Reshaping a nanobody against a Pseudomonas phage tail protein

The target is a Pseudomonas phage tail protein, possibly a single domain of it: MILRLVDGAYIAKDPENRDYAKYLAWMDSGGTTLPELTEEELAQQKALLDASVESAWRTTELQVIARQMEALEEAAAGVPTPDLLPGTKQQWLKFRGQLSNWKDGNEHFPEQNQRPVRPA

The starting binder is a nanobody of 120 residues: EVQLVESGGGLVQAGGSLRLSCAASGFIFSLYFAYWYRQAPGKEREWVAAISKKGYTLYADSVKGRFTISRDNSKNTVYLQMNSLKPEDTAVYYCNVDDVGDDDDSESYWGQGTQVTVSS

Co-folded model of the target and the binder:
Amino acid sequence: MILRLVDGAYIAKDPENRDYAKYLAWMDSGGTTLPELTEEELAQQKALLDASVESAWRTTELQVIARQMEALEEAAAGVPTPDLLPGTKQQWLKFRGQLSNWKDGNEHFPEQNQRPVRPA
Amino acid sequence: EVQLVESGGGLVQAGGSLRLSCAASGFIFSLYFAYWYRQAPGKEREWVAAISKKGYTLYADSVKGRFTISRDNSKNTVYLQMNSLKPEDTAVYYCNVDDVGDDDDSESYWGQGTQVTVSS
Repeated sequence: MILRLVDGAYIAKDPENRDYAKYLAWMDSGGTTLPELTEEELAQQKALLDASVESAWRTTELQVIARQMEALEEAAAGVPTPDLLPGTKQQWLKFRGQLSNWKDGNEHFPEQNQRPVRPA
Repeated sequence: EVQLVESGGGLVQAGGSLRLSCAASGFIFSLYFAYWYRQAPGKEREWVAAISKKGYTLYADSVKGRFTISRDNSKNTVYLQMNSLKPEDTAVYYCNVDDVGDDDDSESYWGQGTQVTVSS
């Protein structure tokens, strides 16, 4: 057991324990203070953070799309759907395809100003 | 037990300042990226600011130059200094952490939120 002094939680000393593995990696990195970063380290941190923000946005938008696909089918069946957003089913399917590709490997990812845009 | 507890919200006049805090416990905070989000009544939750585990910061365009995210790993706390507040900044503010770049399934923890109200 390791006592984590910053919050008092205990971590089992087990190589399969995810928090213990993270503790070992943090100790190996010298992890008590934020170091002054080199230009290369700053670029790496920027890339990770930019990608993280865009991936979180993508995940949330995919949830919106999943509900919107259901709402379009409900509306087509004559069910009241007050949360239905503008746009045709084909437009939303195109947007879903664009969002599915909004990840590492995309020419513009993670440039926030190049995000796929919801149907209007 | 994982906990994120936001504090520092309140009522403030336009042009004023507030400092939000998010205290973390139950995990190794220094290994996580931290984020602030906000949600105004009747609106979707939107990302506000992010800070990497190494201290790189990123901001939404609507708050650049007015808000500053920071972290103190020795206190397991992330902060949001909000200056030059506008009525459109009125929202519930949530802190969030994510262990980006560490696994196939990111773990994401959320606080319960703190209300910020900016009067004109």

Both chains are numbered sequentially, with no antibody numbering scheme. In the starting model, the nanobody's CDR2 and neighboring residues lie along a target helix carrying Q45, K46, L49, S52 and V53. CDR1 reaches toward target R4, K22 and W26, while CDR3 makes salt bridges with target R18 and K22.

Every structure and outcome here is a computed prediction, with no experimental measurement behind it. Each candidate makes substitutions in the reference, the best design so far, and is compared with it.

Candidate 1. Y35R replaces a CDR1 tyrosine that hydrogen-bonds to target S52. The substitution is predicted to destabilize the complex severely, and the model cannot place the binder reliably. A flexible, charged arginine is probably a poor stand-in for a rigid ring beside this largely uncharged stretch of helix. The starting design remains the reference.

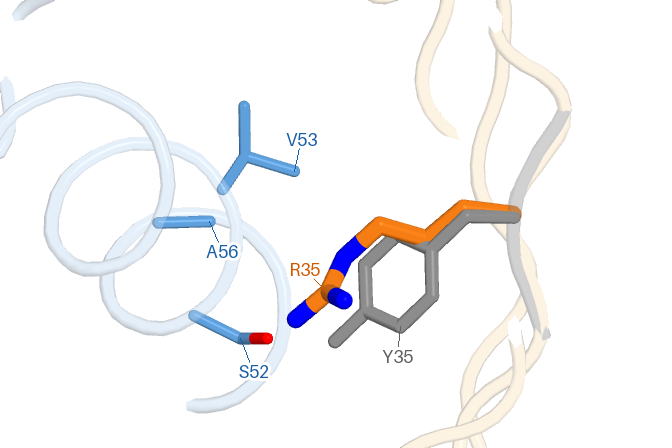
Y35R laid onto the reference pose near target S52, V53 and A56, with the old side chain gray, the new one orange and target residues blue. These views use one predicted model apiece and draw its polar contacts as dashes; the discussion ignores those that don't recur across predictions.

Candidate 2. Y56F removes the hydroxyl from a CDR2 tyrosine resting against target Q45, K46 and L49. Strong destabilization is predicted, with no trustworthy pose, so Y56 stays. The tyrosine has no modelled hydrogen bond to the target, and its contacts do not explain why so small a change costs so much.

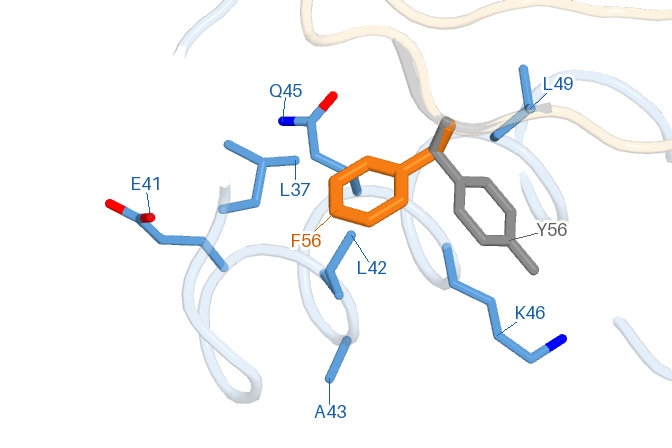
Y56F overlaid on the reference pose, with target L42, Q45, K46 and L49.

Candidate 3. D99S takes away the CDR3 aspartate that forms a salt bridge with target K22. Predicted stability is about the same, and the reference stands. The serine only grazes target L5, and the binder shifts, bringing its framework R71 against target L34 and its L31 away from target W26. The salt bridge seems dispensable, or the new pose makes up for it.

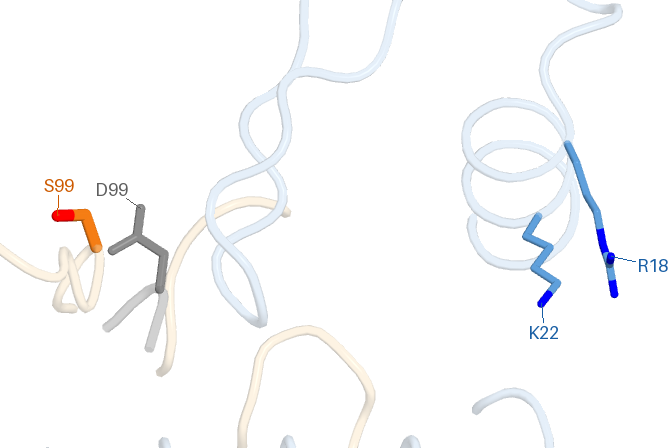
D99S with target R18 and K22.

Candidate 4. F27L alters a CDR1 residue whose backbone hydrogen-bonds to target R4. This is predicted to leave the complex about as stable as before, and it is not adopted. The leucine makes no lasting contact. Elsewhere, binder S52 gains packing against target Q45 and binder L58 loses target V53. The link to R4 apparently contributes little.

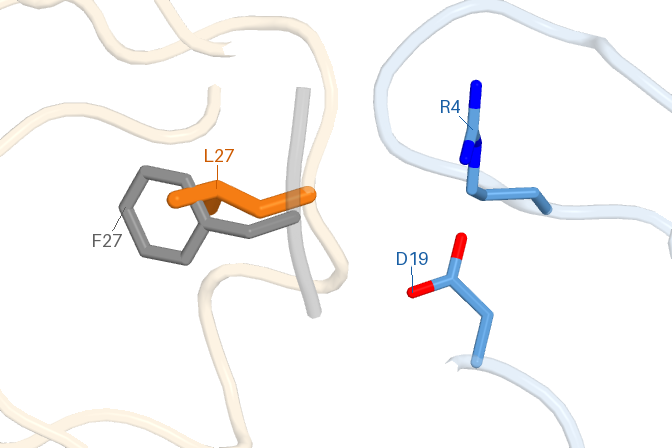
F27L with target R4 and D19.

Candidate 5. Y32V and I51V come together. Binder Y32, in CDR1, hydrogen-bonds to target K22, while I51, in CDR2, just brushes target L49. The pair is predicted to destabilize the complex greatly and is dropped. No dependable pose emerges. The lost hydrogen bond could matter, as could weaker support for the loops from smaller side chains, but neither substitution can be singled out.

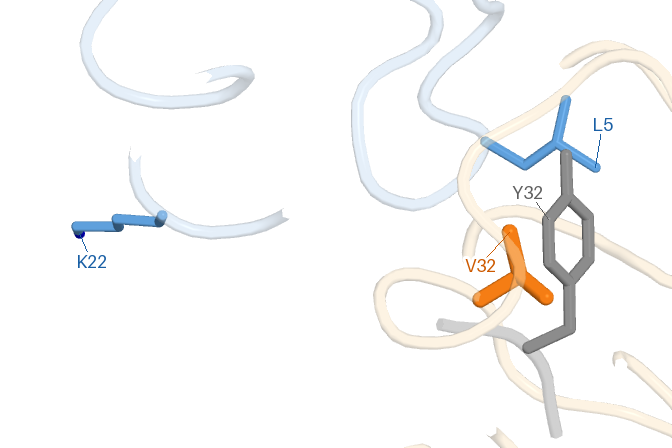
Y32V with target L5 and K22.

Candidate 6. K54F and L58I both change CDR2. The lysine lies against target L37 and Q45, and the leucine against target L49, D50 and V53. Together they are predicted to stabilize the complex, giving a new reference. In a shifted pose, F54 packs against target L5, W26, P35 and Q45, while I58 keeps L49 and D50. Binder L31 moves from target W26 to Y23. A phenyl ring plausibly suits this mostly nonpolar patch better than a charged lysine, though the gain belongs to the pair.

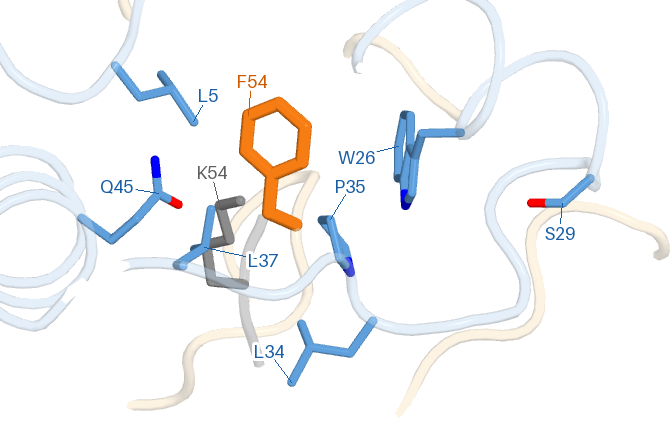
K54F among target L5, W26, P35, L37 and Q45.

Candidate 7. I58V shortens the isoleucine that sits on target L49 and D50, and V100T puts a hydroxyl on the CDR3 valine touching target S52. The prediction is a much less stable complex, with no reliable placement of the binder, and neither is kept. Both substitutions remove nonpolar surface facing the helix, so either or both could be responsible.

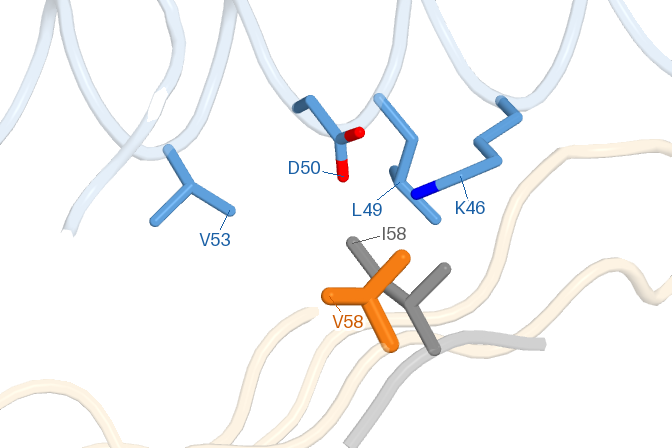
I58V with target K46, L49, D50 and V53.

Candidate 8. F54L swaps the ring that contacts target L5, W26, P35 and Q45 for a branched aliphatic side chain. Little change in stability is predicted, and F54 stays. Leucine keeps target L5 and Q45 and picks up L37 in place of W26 and P35. This suggests that the patch accepts a sizeable hydrophobic group whether or not it is aromatic.

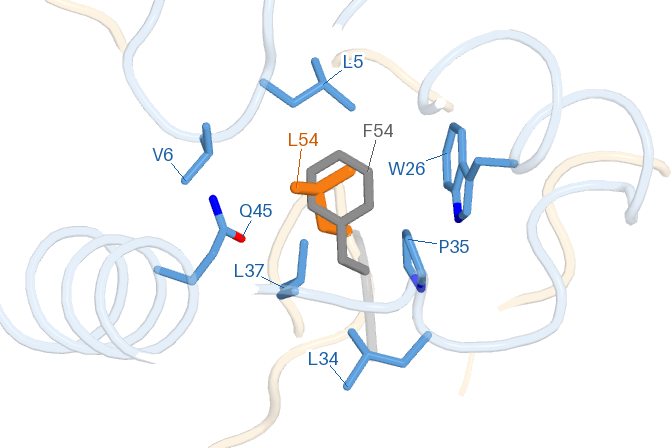
F54L with target L5, W26, P35, L37 and Q45.

Candidate 9. D103L replaces a CDR3 aspartate that has no consistent contact with the target. The complex is predicted to be neither stabilized nor destabilized to any real degree, so the reference is unchanged. Leucine finds no partner either, and added hydrophobicity presumably earns nothing without a surface to bury it against.

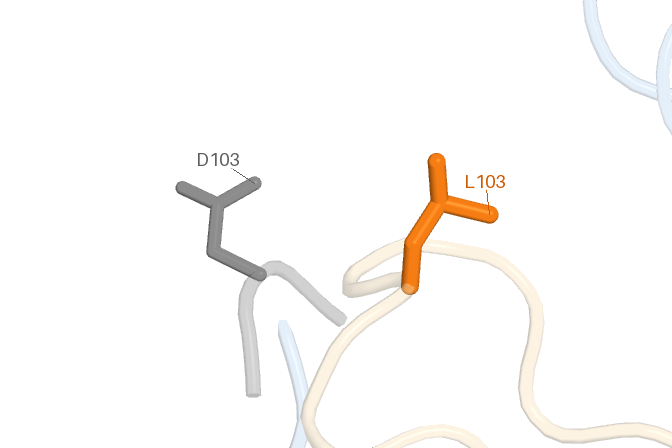
D103L with the earlier binder laid onto the new pose and no target residue close enough to draw.

Candidate 10. F54W puts a larger, double ring where phenylalanine meets target L5, W26, P35 and Q45. It is predicted to destabilize the complex and is set aside. Tryptophan keeps target L5 and reaches L48, but gives up W26, P35 and Q45. The indole is probably too bulky to sit where phenylalanine or leucine fits.

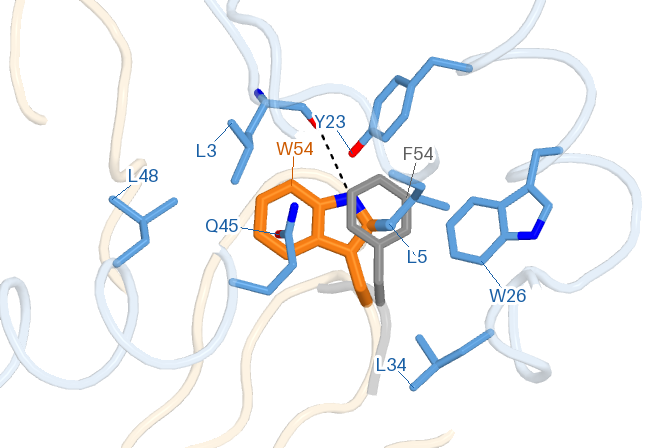
F54W with target L5, W26, Q45 and L48.

Candidate 11. Y56R substitutes arginine for the tyrosine, which in this reference packs against target L42, Q45 and K46. A large loss of stability is predicted, and the binder's position becomes uncertain. Y56 is retained. A positive charge next to target K46 may be unfavorable, although charge cannot account for the similar result with phenylalanine.

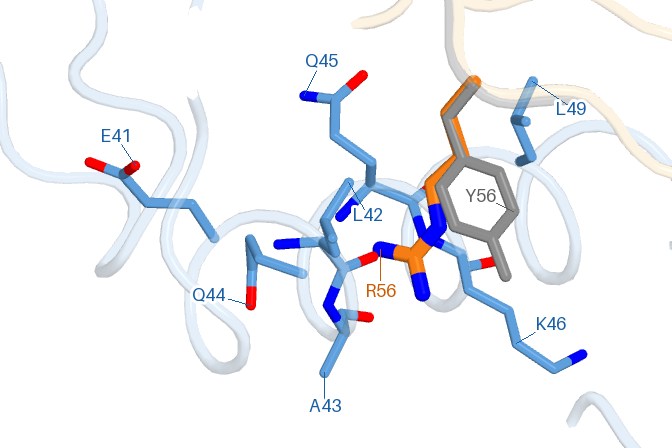
Y56R overlaid on the reference pose near target L42, Q45, K46 and L49.

Candidate 12. D102M changes another CDR3 aspartate with no regular partner on the target. Predicted stability stays essentially level, and the substitution is not carried forward. Methionine forms no persistent contact, which suggests, as with position 103, that this part of the loop lies outside the working interface.

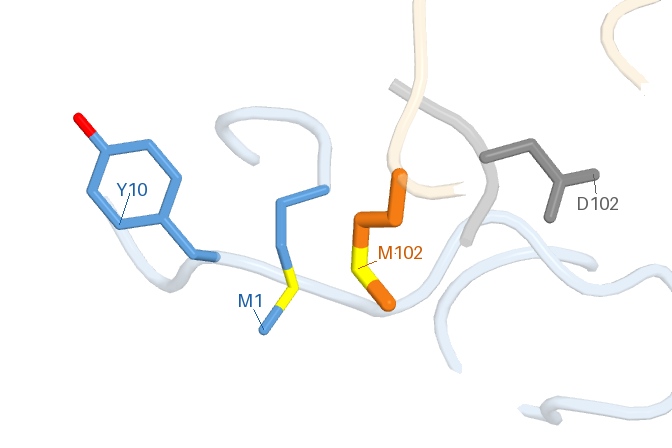
D102M with target M1 and Y10.

Candidate 13. L31S trades the CDR1 leucine that leans on target Y23 for a small polar residue. The substitution is predicted to stabilize the complex and joins the reference. Serine only skims target W26, but binder F54 now also reaches target V6. The benefit may be indirect, with less bulk in CDR1 letting the phenylalanine settle further into its patch.

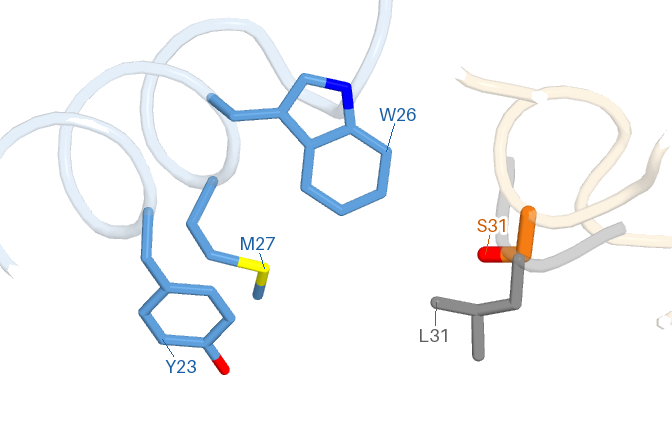
L31S with target Y23, W26 and M27.

Candidate 14. T57S removes a methyl group from a CDR2 threonine in marginal contact with target L49. A more stable complex is predicted, and this candidate becomes the reference. Serine touches L49 just as lightly, so the contacts do not account for the gain. Losing the branched side chain might ease the local backbone geometry.

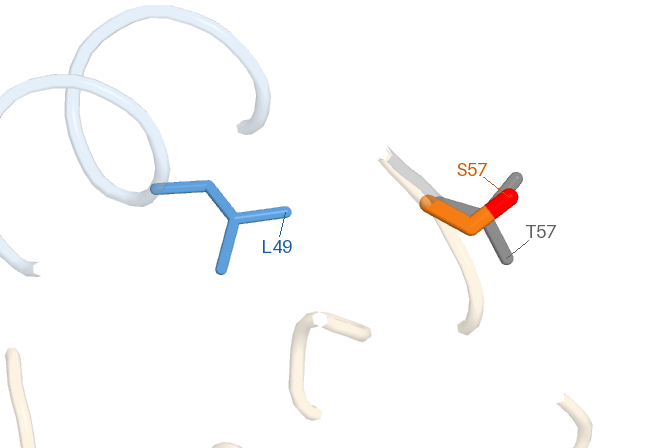
T57S beside target L49.

Candidate 15. Y35D and I58N alter two binder residues facing the helix. Y35 hydrogen-bonds to target S52 and now also packs against V53, while I58 rests on target L49 and D50. The combination is predicted to destabilize the complex sharply, yielding no credible pose, and is discarded. Short polar side chains likely cover the helix's hydrophobic face poorly, but the two effects cannot be separated.

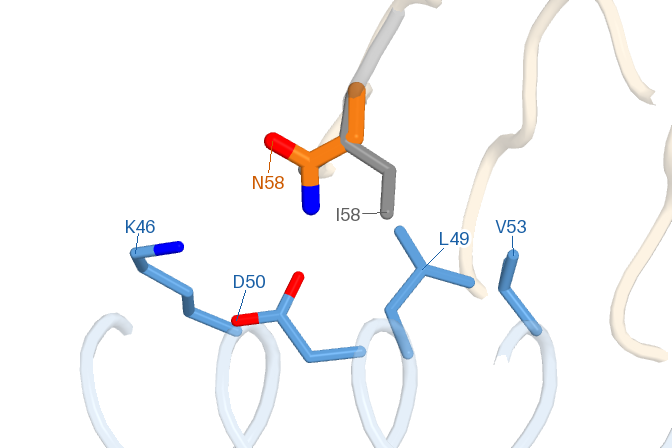
I58N overlaid on the reference pose, with target K46, L49, D50 and V53.

Candidate 16. Y56A cuts back to a methyl group the tyrosine that now spans target L42, Q45, K46 and L49. This is predicted to stabilize the complex, and A56 enters the reference. Alanine keeps only target Q45, while binder I58 gains contact with target K46. Removing the ring may let CDR2 sit more comfortably against the helix. Size alone is an incomplete explanation, since tyrosine was tolerated where the slightly smaller phenylalanine was not.

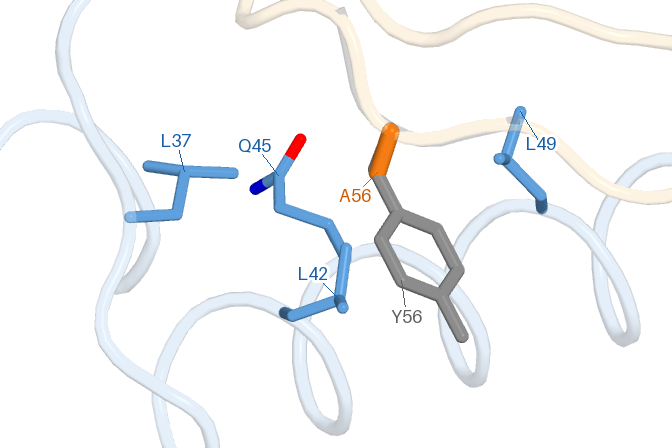
Y56A with the earlier binder laid onto the new pose, near target L37, L42, Q45 and L49.

Candidate 17. A56Q lengthens the binder's alanine, which touches only target Q45, into a polar side chain. Marked destabilization is predicted, so alanine stays. Glutamine hydrogen-bonds to the backbone of target L42 and packs against L42, Q45 and K46, and binder A50 gains contact with target L49. However, binder S52 loses its hydrogen bond to target Q45, and binder R71 leaves target L34. The new contacts appear to come at the expense of more useful ones.

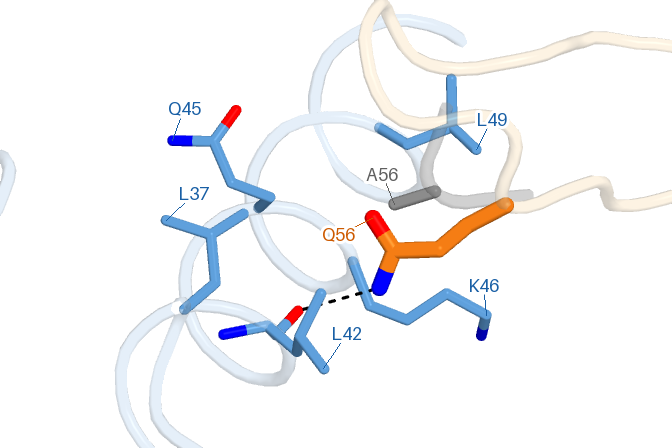
A56Q with target L42, Q45, K46 and L49.

Candidate 18. F54G removes the side chain that now nestles among target L5, V6, W26, P35, L37 and Q45. The complex is predicted to be far less stable, with no well-defined pose, and F54 is kept. Glycine leaves the patch uncovered and may also loosen the loop. This supports the view that position 54 is an anchor.

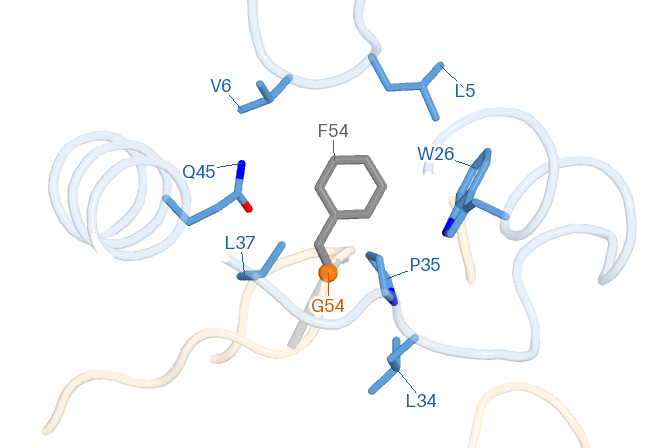
F54G overlaid on the reference pose, with target L5, V6, W26, P35, L37 and Q45.

Candidate 19. F54K and A56Y restore two starting residues, replacing the phenylalanine in the nonpolar patch and the alanine against target Q45. Together they are predicted to destabilize the complex heavily, and the reference holds. K54 touches only target Q45, while Y56 lies on target L42, Q45 and K46. The pose shifts, separating binder I58 from target K46 and binder R71 from target L34, and breaking the hydrogen bond from binder N73 to the backbone of target G31. Lost hydrophobic packing and renewed bulk may both contribute.

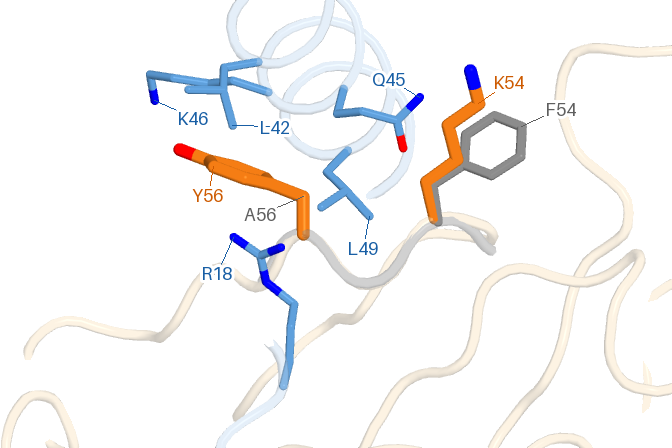
F54K and A56Y with the earlier binder laid onto the new pose, near target L42, Q45, K46 and L49.

The best design overall is candidate 16, which carries L31S, K54F, Y56A, T57S and L58I: EVQLVESGGGLVQAGGSLRLSCAASGFIFSSYFAYWYRQAPGKEREWVAAISKFGASIYADSVKGRFTISRDNSKNTVYLQMNSLKPEDTAVYYCNVDDVGDDDDSESYWGQGTQVTVSS

Its complex is predicted to be far more stable than the starting one, and the interface is modelled with confidence.

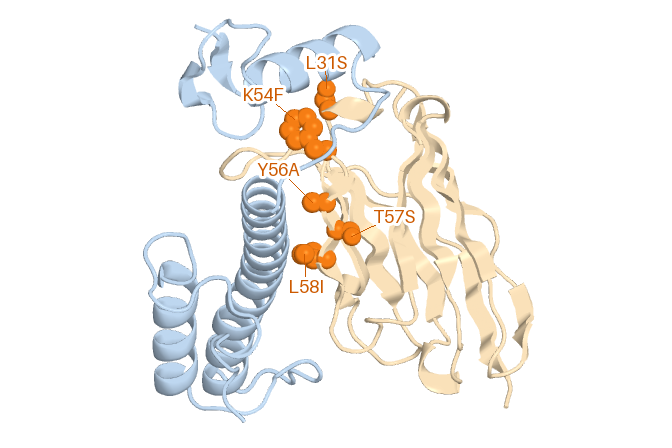
The whole final complex, with the target pale blue, the binder pale orange and side chains that differ from the start shown as orange spheres.

The predictions favor a binder that covers two neighboring surfaces. One is the patch formed by target L5, V6, W26, P35 and L37, with Q45 at its edge. It calls for a medium to large hydrophobic side chain at binder position 54. Phenylalanine and leucine fare about equally, tryptophan does worse and glycine far worse.

The other is the helix face running from target Q45 to V53. Here binder F33 packs against L48 and L49, W47 against V53, and I58 against K46, L49 and D50. Binder Y35 hydrogen-bonds to target S52, and binder S52 to target Q45. The predictions support keeping tyrosine at 35 and a hydrophobic residue at 58, though position 58 was only changed in pairs. Around the rim, binder R71 and N73 meet the target loop from G31 to L34, and binder E44 pairs with target R118 while lying near the like-charged E61. These rim positions were not varied.

Close to these contacts, the predictions favor small side chains: serine at binder positions 31 and 57, and alanine at 56. They argue against arginine at 35 and against phenylalanine, arginine or glutamine at 56, and they show no benefit from hydrophobic residues at 102 or 103. For this target, a residue that leaves its neighbors well seated can be predicted to do better than one that makes more contacts of its own.